# Designing an antibody against a thiol-disulfide oxidoreductase

The target is a thiol-disulfide oxidoreductase from Actinomycetes, and the binder is an antibody Fv.

Target sequence: MRRGLMLNDGDCGFCMRTAALVPRLGVDIDASTIQEVDLAALGVDADRAQVEMPYVHPDGRVDYGHRAFAAILATGPLPWRAVSRVMTSRAVDPLARRAYHWVAANREKLPGGTPSCALPPAAG

Starting design: VH: QVQLVESGGGVVQPGRSLRLSCAASGFTFSKYAMHWVRQAPGKGLEWVALIRDDGSQKYYADSVKGRFTISRDNSKNTVYLQVNTLRAEDTALYYCARRAKKGRGGSGYYLDYWGQGTLVTVSS VL: QSVLTQPPSVSAAPGQMVTISCSGSSSKIAVRLISWYQHLPGTAPKLLIYDNNKRPSGIPDRFSGSKSGTSVTLGITGLQTGDEADYYCGTFDSSLQAWVFGGGTKLTVL

Modelled complex:
């Protein structure tokens, strides 16, 4: 795999809307949805992918949520690489994680959100 | 109990229009993206159009762009296909199909329920 | 974009086994999810297999799916005359926001 792969939720209007903005950042990644690819073949945890956006690195490592977004920014221009380092710093990382999870839990209520954005039940 | 029933097909002259309908029952229609797929005589399946669960996004095959319009009325559990400027190559059996939404454990996109189809014949 | 290639026809006797292949021209197809549809003449198409190898409720276990590299295969064992139909593979391409179907395979049970 020559470029990392961002995997957003194709059923969620908010997620598709935010994913459409990512190319504007000048990052060097490919994009698809969790519904189009064989997650197990990529080493992606399917349950986790429903709540946290995965990013598959070129070497096959997988990051989720805010760390996935930080990894995506790290492929971009120098200002975004700096933001990536701040997001994953010891002081900021817990706050970024909480912010991400708040957005994920409320994404059906955010601009472009749809009922399909609601997280599935935790167990099934 | 999921049921999709298409209607509105018929024999028409080139350049004319029809409105196809697909009445849905047995599920919460407003939570599902819907598709139209057609089959010309002696040919395979050809995807025509999709509309997302809230009607916010619509997409079309290149062969029908600018001539066909997909819409839905979630209060009537119905998806529509307005087929304008009909050509001989539009002669086909038109199916509506439901796109499965994500569930626990993750799943890809697939068309899990289909209607019986409504025939459009474009004849001079 | 993606073109899904299927053999135009396959045939076998009742009780035998057949496989139907579906292959793409792109390396990205190796990680894509494929679904299979049965189309009996005069009826609605029916989902047989989703996510490469999963069966929906009501589909007998003699229908199976597998994947190797860029090729996905539908297997049918214990062939019955009622299996005579057209079979399509399909995938959704989000870059196009479009379904792509293979050309279809006509199964004849001799």
């Amino acid at each position: 795999m020559r470029r990392g792969l961002m995997l957003n939720d194709g059923d969620c209007g908010f997620c598709m809307r935010t994913a459409a903005l990512v190319p504007r950042l000048g990052v060097d990644i490919d994009a698809s949805t969790i519904q189009e690819v064989d997650l197990a073949a990529l080493g992606v945890d399917a349950d986790r992918a429903q709540v946290e956006m995965p990013y598959v690195h070129p070497d096959g490592r997988v990051d989720y949520g805010h760390r996935a977004f930080a990894a995506i920014l790290a492929t971009g221009p120098l200002p975004w690489r700096a933001v990536s380092r701040v997001m994953t710093s010891r002081a900021v990382d817990p706050l970024a994680r909480r912010a991400y999870h708040w957005v994920a839990a409320n994404r059906e209520k955010l601009p472009g959100g749809t009922p399909s954005c609601a997280l599935p039940p935790a167990a099934g | 109990q999921v049921q999709l029933v298409e209607s509105g097909g018929g024999v028409v002259q080139p350049g004319r229009s029809l409105r196809l309908s697909c009445a849905a029952s047995g599920f919460t229609f407003s939570k599902y993206a819907m598709h139209w797929v057609r089959q010309a005589p002696g040919k395979g399946l050809e995807w025509v159009a999709l509309i997302r669960d809230d009607g916010s996004q619509k997409y079309y095959a290149d062969s029908v762009k600018g001539r066909f319009t997909i819409s839905r009325d979630n209060s009537k559990n119905t998806v529509y296909l307005q087929v304008n400027t009909l050509r001989a190559e539009d002669t086909a059996l038109y199916y509506c199909a439901r796109r499965a939404k994500k569930g626990r454990g993750g799943s890809g996109y697939y068309l899990d329920y289909w209607g019986q189809g409504t025939l459009v014949t474009v004849s001079s | 974009q993606s073109v899904l290639t299927q053999p135009p026809s396959v045939s076998a006797a009742p009780g035998q086994m057949v496989t139907i292949s579906c292959s793409g021209s792109s390396s990205k197809i190796a990680v894509r999810l494929i679904s299979w549809y049965q189309h009996l003449p005069g009826t609605a198409p029916k989902l047989l297999i989703y996510d490469n190898n999963k069966r929906p409720s009501g589909i007998p276990d003699r229908f199976s799916g597998s994947k190797s590299g860029t090729s996905v295969t539908l297997g049918i064992t214990g062939l019955q005359t009622g299996d005579e139909a057209d079979y399509y593979c399909g995938t959704f391409d989000s870059s196009l926001q479009a379904w792509v179907f293979g050309g279809g395979t006509k199964l004849t049970v001799l």

The site centres on the target's Ile34–Asp38 loop, with Gly10, Asp11 and the helical residues Leu39, Leu42, Ala46 and Gln50 nearby. It mixes acidic and hydrophobic side chains.

Antibody residues are labelled heavy-chain or light-chain and numbered sequentially along each chain; unlabelled residues are the target's. All structures and effects of sequence changes are inferred from computer predictions, not measured. Each variant is built from and compared with the incumbent, the best design so far.

## Variant 1

Problem: Light-chain Leu33 lies against Glu36, Val37 and Asp38, sharing a backbone hydrogen bond with Glu36. What does light-chain Leu33→Tyr do?

Solution: It is predicted to be deleterious and is dropped. No reliable binding arrangement emerges, perhaps because the ring fits poorly against this loop.

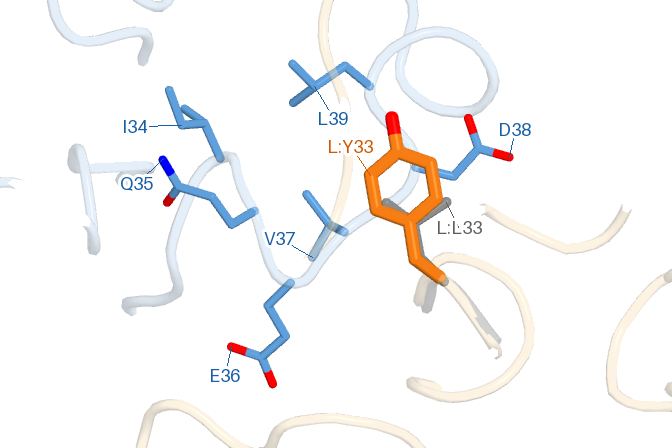
Light-chain Leu33→Tyr is shown beside Glu36, Val37 and Asp38, with the old side chain gray, the new one orange and target residues blue. Dashes in these pictures mark polar contacts in a single prediction; the description keeps to bonds found in a majority of the models.

## Variant 2

Problem: Heavy-chain Gly106 grazes Gln50, while light-chain Ile29 has no consistent target contact. What follows from heavy-chain Gly106→Ile with light-chain Ile29→Leu?

Solution: The pair is predicted to be beneficial, giving a new incumbent. Heavy-chain Ile106 nestles against Ile34, Gln35, Leu39, Ala46 and Gln50; light-chain Leu29 finds no lasting partner. Covering this partly hydrophobic patch probably explains the gain, although neither change is tested alone.

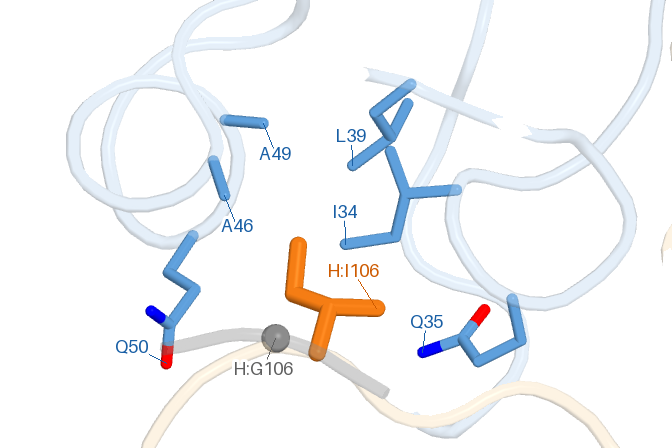
Heavy-chain Gly106→Ile is shown among Ile34, Gln35, Leu39, Ala46 and Gln50.

## Variant 3

Problem: Light-chain Asp93 sits near Glu36, another negative charge. How does light-chain Asp93→Asn fare?

Solution: It is predicted to be neutral and is not kept. Asparagine only brushes Glu36, and the repulsion it removes apparently costs little.

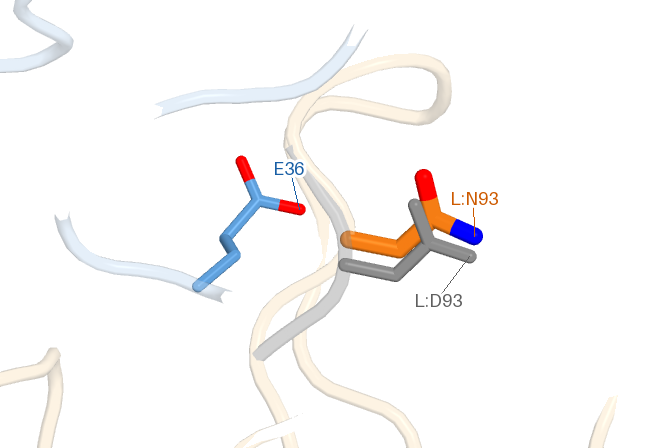
Light-chain Asp93→Asn appears beside Glu36.

## Variant 4

Problem: Heavy-chain Asp53 skims Ser116, and heavy-chain Ile106 covers the patch around Ile34. What of heavy-chain Asp53→Tyr with heavy-chain Ile106→Thr?

Solution: This is expected to be a far weaker binder, so the incumbent stands. The antibody cannot be placed reliably. Smaller, more polar threonine may cover the patch poorly, but tyrosine could also be responsible.

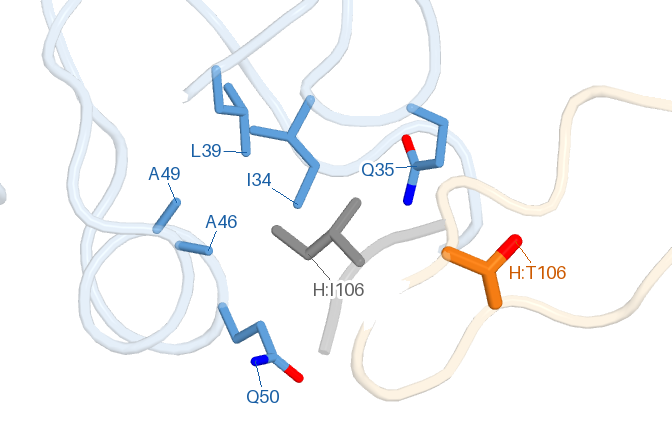
Heavy-chain Ile106→Thr is overlaid on the incumbent's pose near Ile34, Leu39 and Ala46.

## Variant 5

Problem: Light-chain Leu33 rests along Glu36–Asp38. What happens with light-chain Leu33→Glu?

Solution: The change is predicted to be severely harmful and is discarded. The complex becomes uncertain, plausibly because a negative charge replaces hydrophobic contact beside two acidic residues.

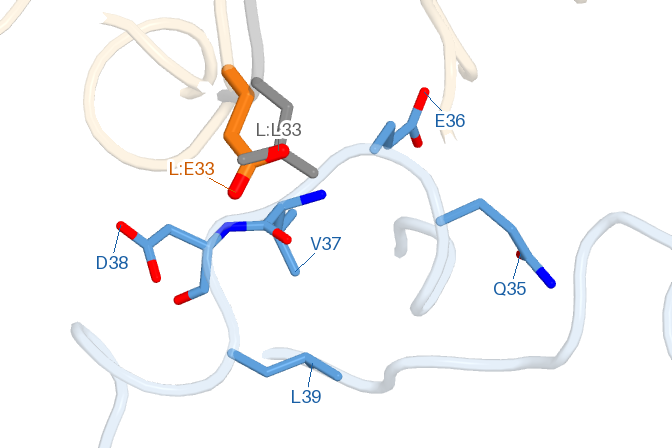
Light-chain Leu33→Glu is drawn with Gln35 through Leu39.

## Variant 6

Problem: Heavy-chain Gly105 lightly contacts Gln50, as light-chain Asn52 does Asp38. How does heavy-chain Gly105→Ala with light-chain Asn52→Tyr compare?

Solution: The incumbent stays, as the pair is predicted to be strongly deleterious. No dependable structure results, and such faint original contacts do not explain the loss.

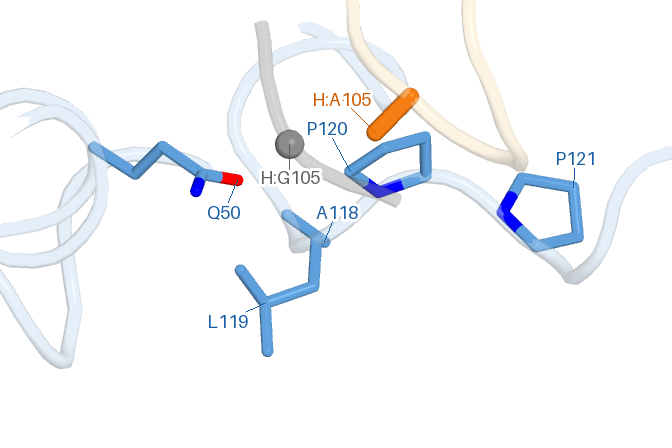
Heavy-chain Gly105→Ala is overlaid on the incumbent's pose near Gln50 and Ala118 through Pro121.

## Variant 7

Problem: Heavy-chain Ile106 occupies the Ile34 patch. Light-chain Val31 touches Val37 and Leu42 and shares a backbone hydrogen bond with Asp38. What do heavy-chain Ile106→Ser and light-chain Val31→Ile do?

Solution: Together they are predicted to be very harmful, and the variant is dropped. Its placement is unresolved. Lost hydrophobic contact at the patch is a likely cause, though this pair cannot establish it.

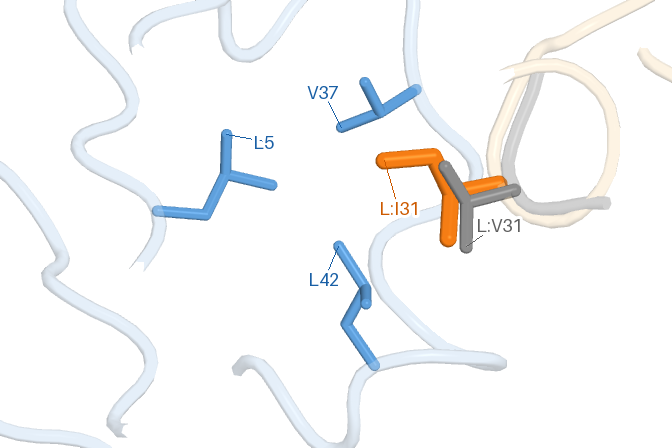
Light-chain Val31→Ile appears with Leu5, Val37 and Leu42.

## Variant 8

Problem: Heavy-chain Ser107 brushes Gln35, and light-chain Leu33 lines Glu36–Asp38. What comes of heavy-chain Ser107→Asp with light-chain Leu33→Ile?

Solution: The variant is expected to be a much weaker binder and is set aside. Its contacts cannot be assigned. Added negative charge near an acidic site, or isoleucine's branching beside a hydrogen-bonded backbone, might be responsible.

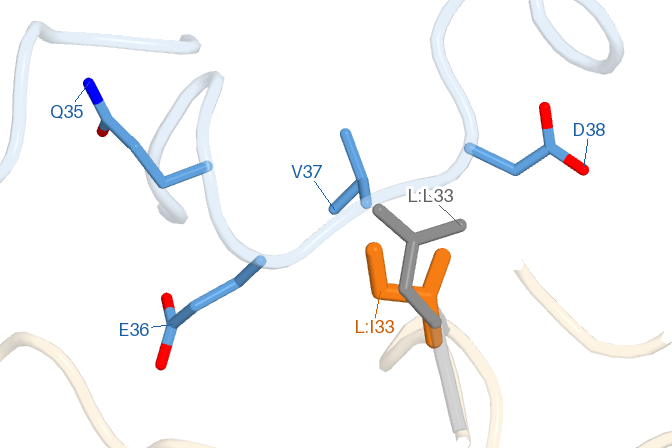
Light-chain Leu33→Ile is shown against Gln35 through Asp38.

## Variant 9

Problem: Heavy-chain Gly105 just reaches Gln50. What is the effect of heavy-chain Gly105→Asp?

Solution: It is predicted to be harmless but no improvement, so the incumbent remains. Aspartate makes no persistent target contact, while heavy-chain Arg104 gains a backbone hydrogen bond to Gln50. The new side chain seems peripheral.

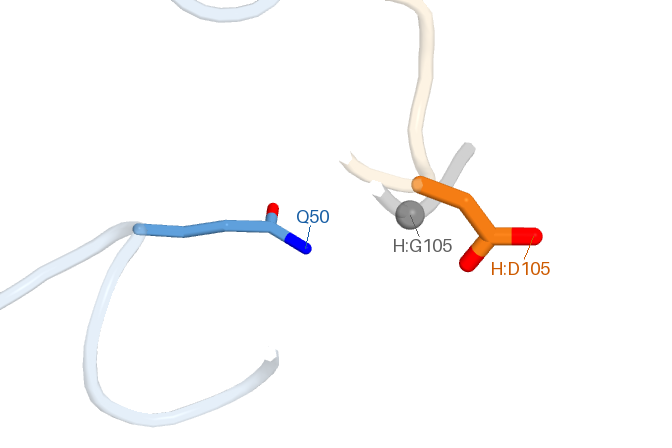
Heavy-chain Gly105→Asp is drawn with Gln50.

## Variant 10

Problem: Heavy-chain Ile106 contacts Ile34, Gln35, Leu39, Ala46 and Gln50. What does heavy-chain Ile106→Ser do alone?

Solution: It is predicted to be highly deleterious and is rejected. No convincing complex forms, suggesting that the patch needs a substantial hydrophobic partner. This change could by itself account for variant 7.

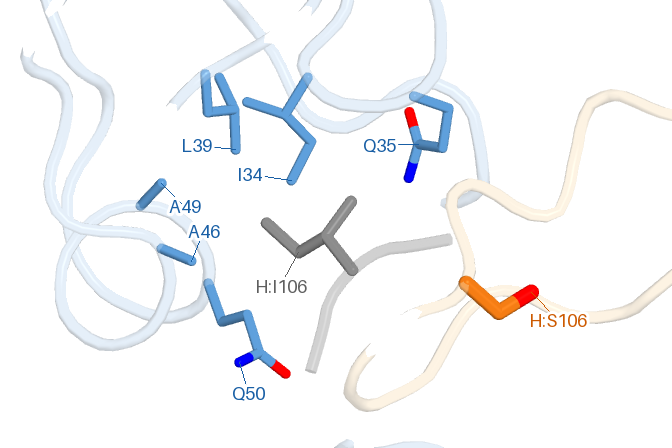
Heavy-chain Ile106→Ser is overlaid on the incumbent's pose near Ile34, Leu39 and Ala46.

## Variant 11

Problem: Heavy-chain Lys102 forms a salt bridge with Asp9, and heavy-chain Ile106 covers the Ile34 patch. What about heavy-chain Lys102→Pro with heavy-chain Ile106→Ser?

Solution: This is expected to be a far weaker binder and is not kept. Its binding geometry is unclear. Serine already suffices for a large loss, so proline's own effect is unknown.

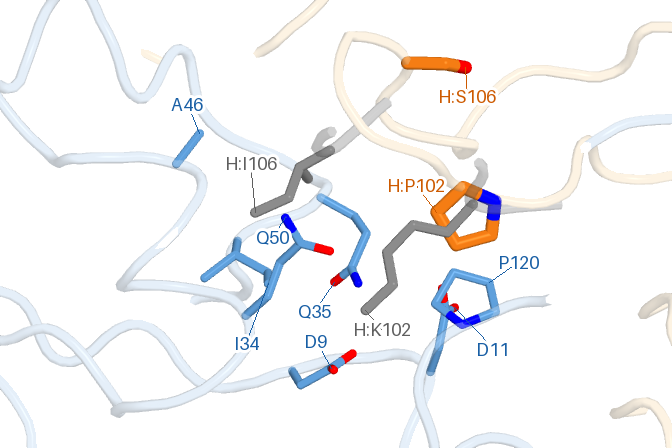
Heavy-chain Lys102→Pro and Ile106→Ser are overlaid on the incumbent's pose near Asp9, Ile34 and Gln50.

## Variant 12

Problem: Heavy-chain Tyr109 hydrogen-bonds with Gly10, Asp11 and Gln35 and leans on Glu36. Light-chain Leu33 borders Glu36–Asp38. How does heavy-chain Tyr109→Val with light-chain Leu33→Phe fare?

Solution: The combination is predicted to be severely deleterious, leaving the incumbent in place. No trustworthy arrangement appears. Valine lacks tyrosine's ring and hydroxyl, and phenylalanine may crowd the target loop; either could matter.

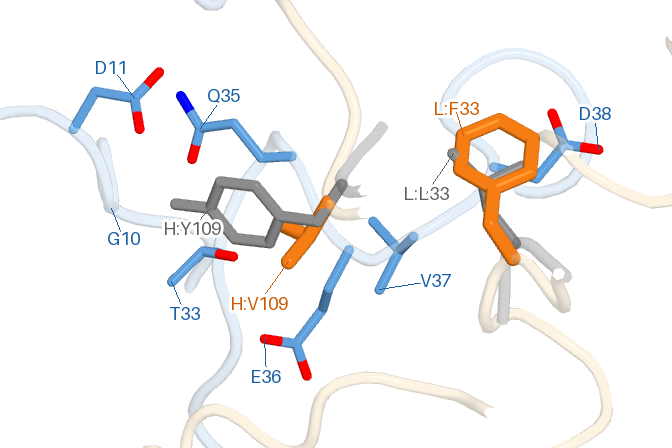
Heavy-chain Tyr109→Val and light-chain Leu33→Phe appear with Gly10, Asp11 and Gln35 through Asp38.

## Variant 13

Problem: Light-chain Val31 contacts Val37, Leu42 and the Asp38 backbone, while light-chain Arg32 forms a salt bridge with Glu36. What follows from light-chain Val31→Ile and Arg32→Leu?

Solution: The pair is predicted to be helpful, and this variant becomes the incumbent. Light-chain Ile31 keeps the Val37 contact and Asp38 backbone bond but leaves Leu42. Light-chain Leu32 rests against Glu36, replacing the salt bridge, and heavy-chain Arg99 loses its bridge to Asp11. Nonpolar contact may outweigh these charge pairs, which are often weak in water, but neither change can be credited alone.

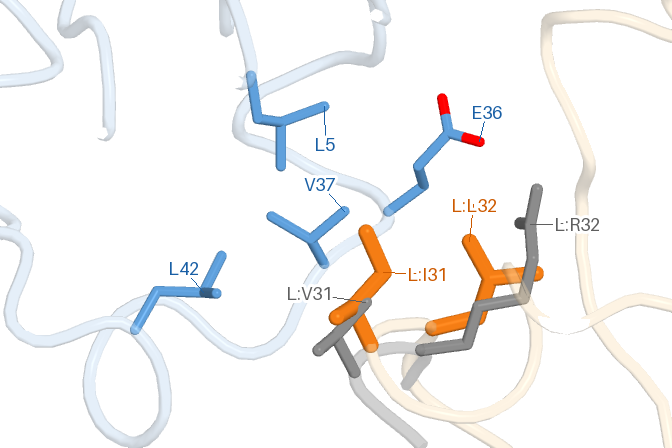
Light-chain Val31→Ile and Arg32→Leu are shown with Leu5, Glu36, Val37 and Leu42.

## Variant 14

Problem: Light-chain Ser94 hydrogen-bonds to Glu36 through both backbone and side chain. What does light-chain Ser94→Phe do?

Solution: It is predicted to be harmful and is dropped. Phenylalanine keeps the backbone bond and touches Gly10, Thr33, Gln35 and Glu36. The broader contact apparently fails to repay the lost hydroxyl bond.

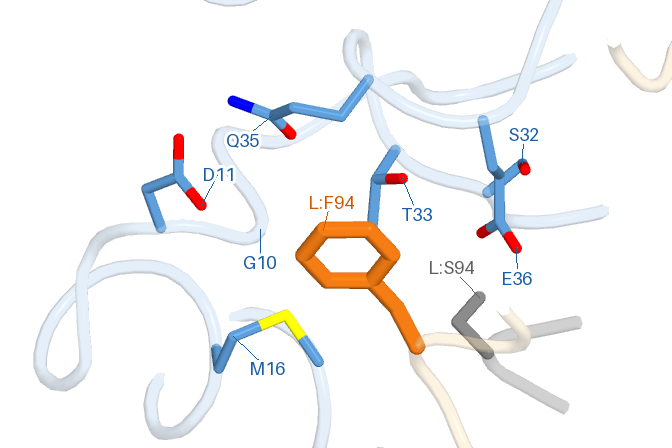
Light-chain Ser94→Phe is drawn with Gly10, Thr33, Gln35 and Glu36.

## Variant 15

Problem: Light-chain Leu33 retains its contacts with Glu36–Asp38 but has new neighbours. How does light-chain Leu33→Tyr fare here?

Solution: The variant is expected to be a much weaker binder, and leucine stays. The complex is again unresolved, consistent with a position poorly shaped for a ring.

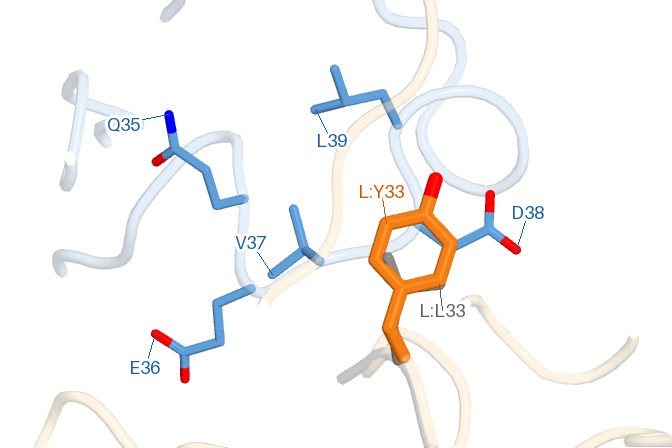
Light-chain Leu33→Tyr appears beside Gln35 through Leu39.

## Variant 16

Problem: Heavy-chain Arg52 lies against Asp11 and hydrogen-bonds to the Gly10 and Asp11 backbones. Light-chain Lys28 forms a salt bridge with Glu36. What of heavy-chain Arg52→Val with light-chain Lys28→His?

Solution: The pair is predicted to be deleterious and is discarded. Neither new residue steadily engages the target, though heavy-chain Arg99 regains its Asp11 bridge. Losing long, positive side chains near acidic residues is the likely cost, with each one's share unknown.

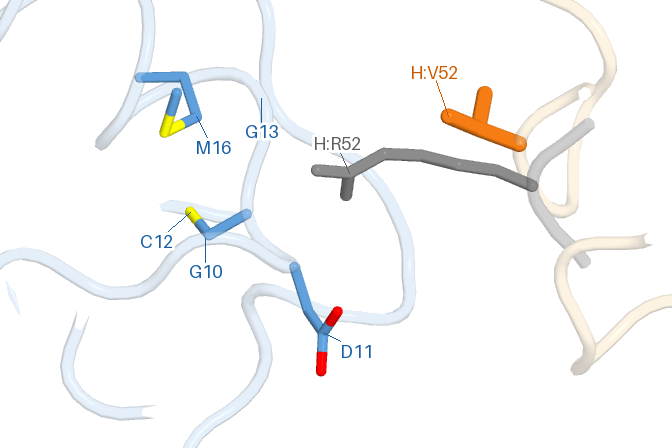
Heavy-chain Arg52→Val is shown with Gly10 through Gly13 and Met16.

## Variant 17

Problem: Heavy-chain Gly108 has no regular target contact. What happens with heavy-chain Gly108→Ser?

Solution: The change is predicted to be beneficial and is kept. Serine only grazes Gln35, but heavy-chain Arg52 and Arg99 both gain salt bridges to Asp11. Replacing flexible glycine may steady the antibody loop and help position them.

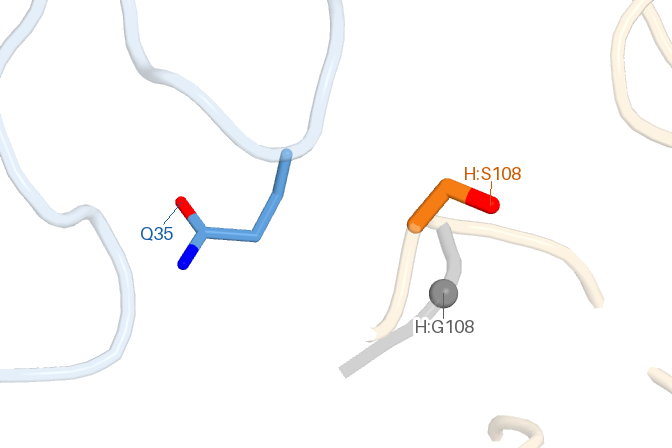
Heavy-chain Gly108→Ser appears beside Gln35.

## What this target wants

Variant 17 is the best overall, with a confidently modelled interface, and is expected to be a far stronger binder than the start. It carries heavy-chain Gly106→Ile and Gly108→Ser, plus light-chain Ile29→Leu, Val31→Ile and Arg32→Leu.

Final design: VH: QVQLVESGGGVVQPGRSLRLSCAASGFTFSKYAMHWVRQAPGKGLEWVALIRDDGSQKYYADSVKGRFTISRDNSKNTVYLQVNTLRAEDTALYYCARRAKKGRGISSYYLDYWGQGTLVTVSS VL: QSVLTQPPSVSAAPGQMVTISCSGSSSKLAILLISWYQHLPGTAPKLLIYDNNKRPSGIPDRFSGSKSGTSVTLGITGLQTGDEADYYCGTFDSSLQAWVFGGGTKLTVL

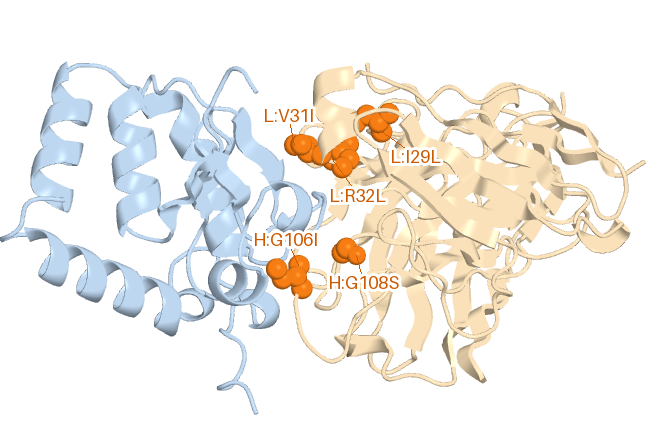
The final complex shows the target in pale blue, the binder in pale orange and side chains that differ from the start as orange spheres.

The predictions favor hydrophobic isoleucine at heavy-chain 106, covering the patch around Ile34 and Ala46. Along Glu36–Asp38 they favor aliphatic residues at light-chain 31–33, backed by backbone hydrogen bonds, with leucine preferred at 33.

Around these, the favored interface is polar. Heavy-chain Arg52 and Arg99 pair with Asp11, apparently helped by heavy-chain Ser108. Glu36 receives a positive charge from light-chain Lys28 and a hydroxyl from light-chain Ser94. Light-chain Asn52 hydrogen-bonds to Asp38, and aromatic heavy-chain Tyr109 lies against Gln35 and Glu36.

The predictions argue most clearly against tyrosine or glutamate at light-chain 33, small polar serine at heavy-chain 106, and trading the hydroxyl at light-chain 94 for a bulky ring.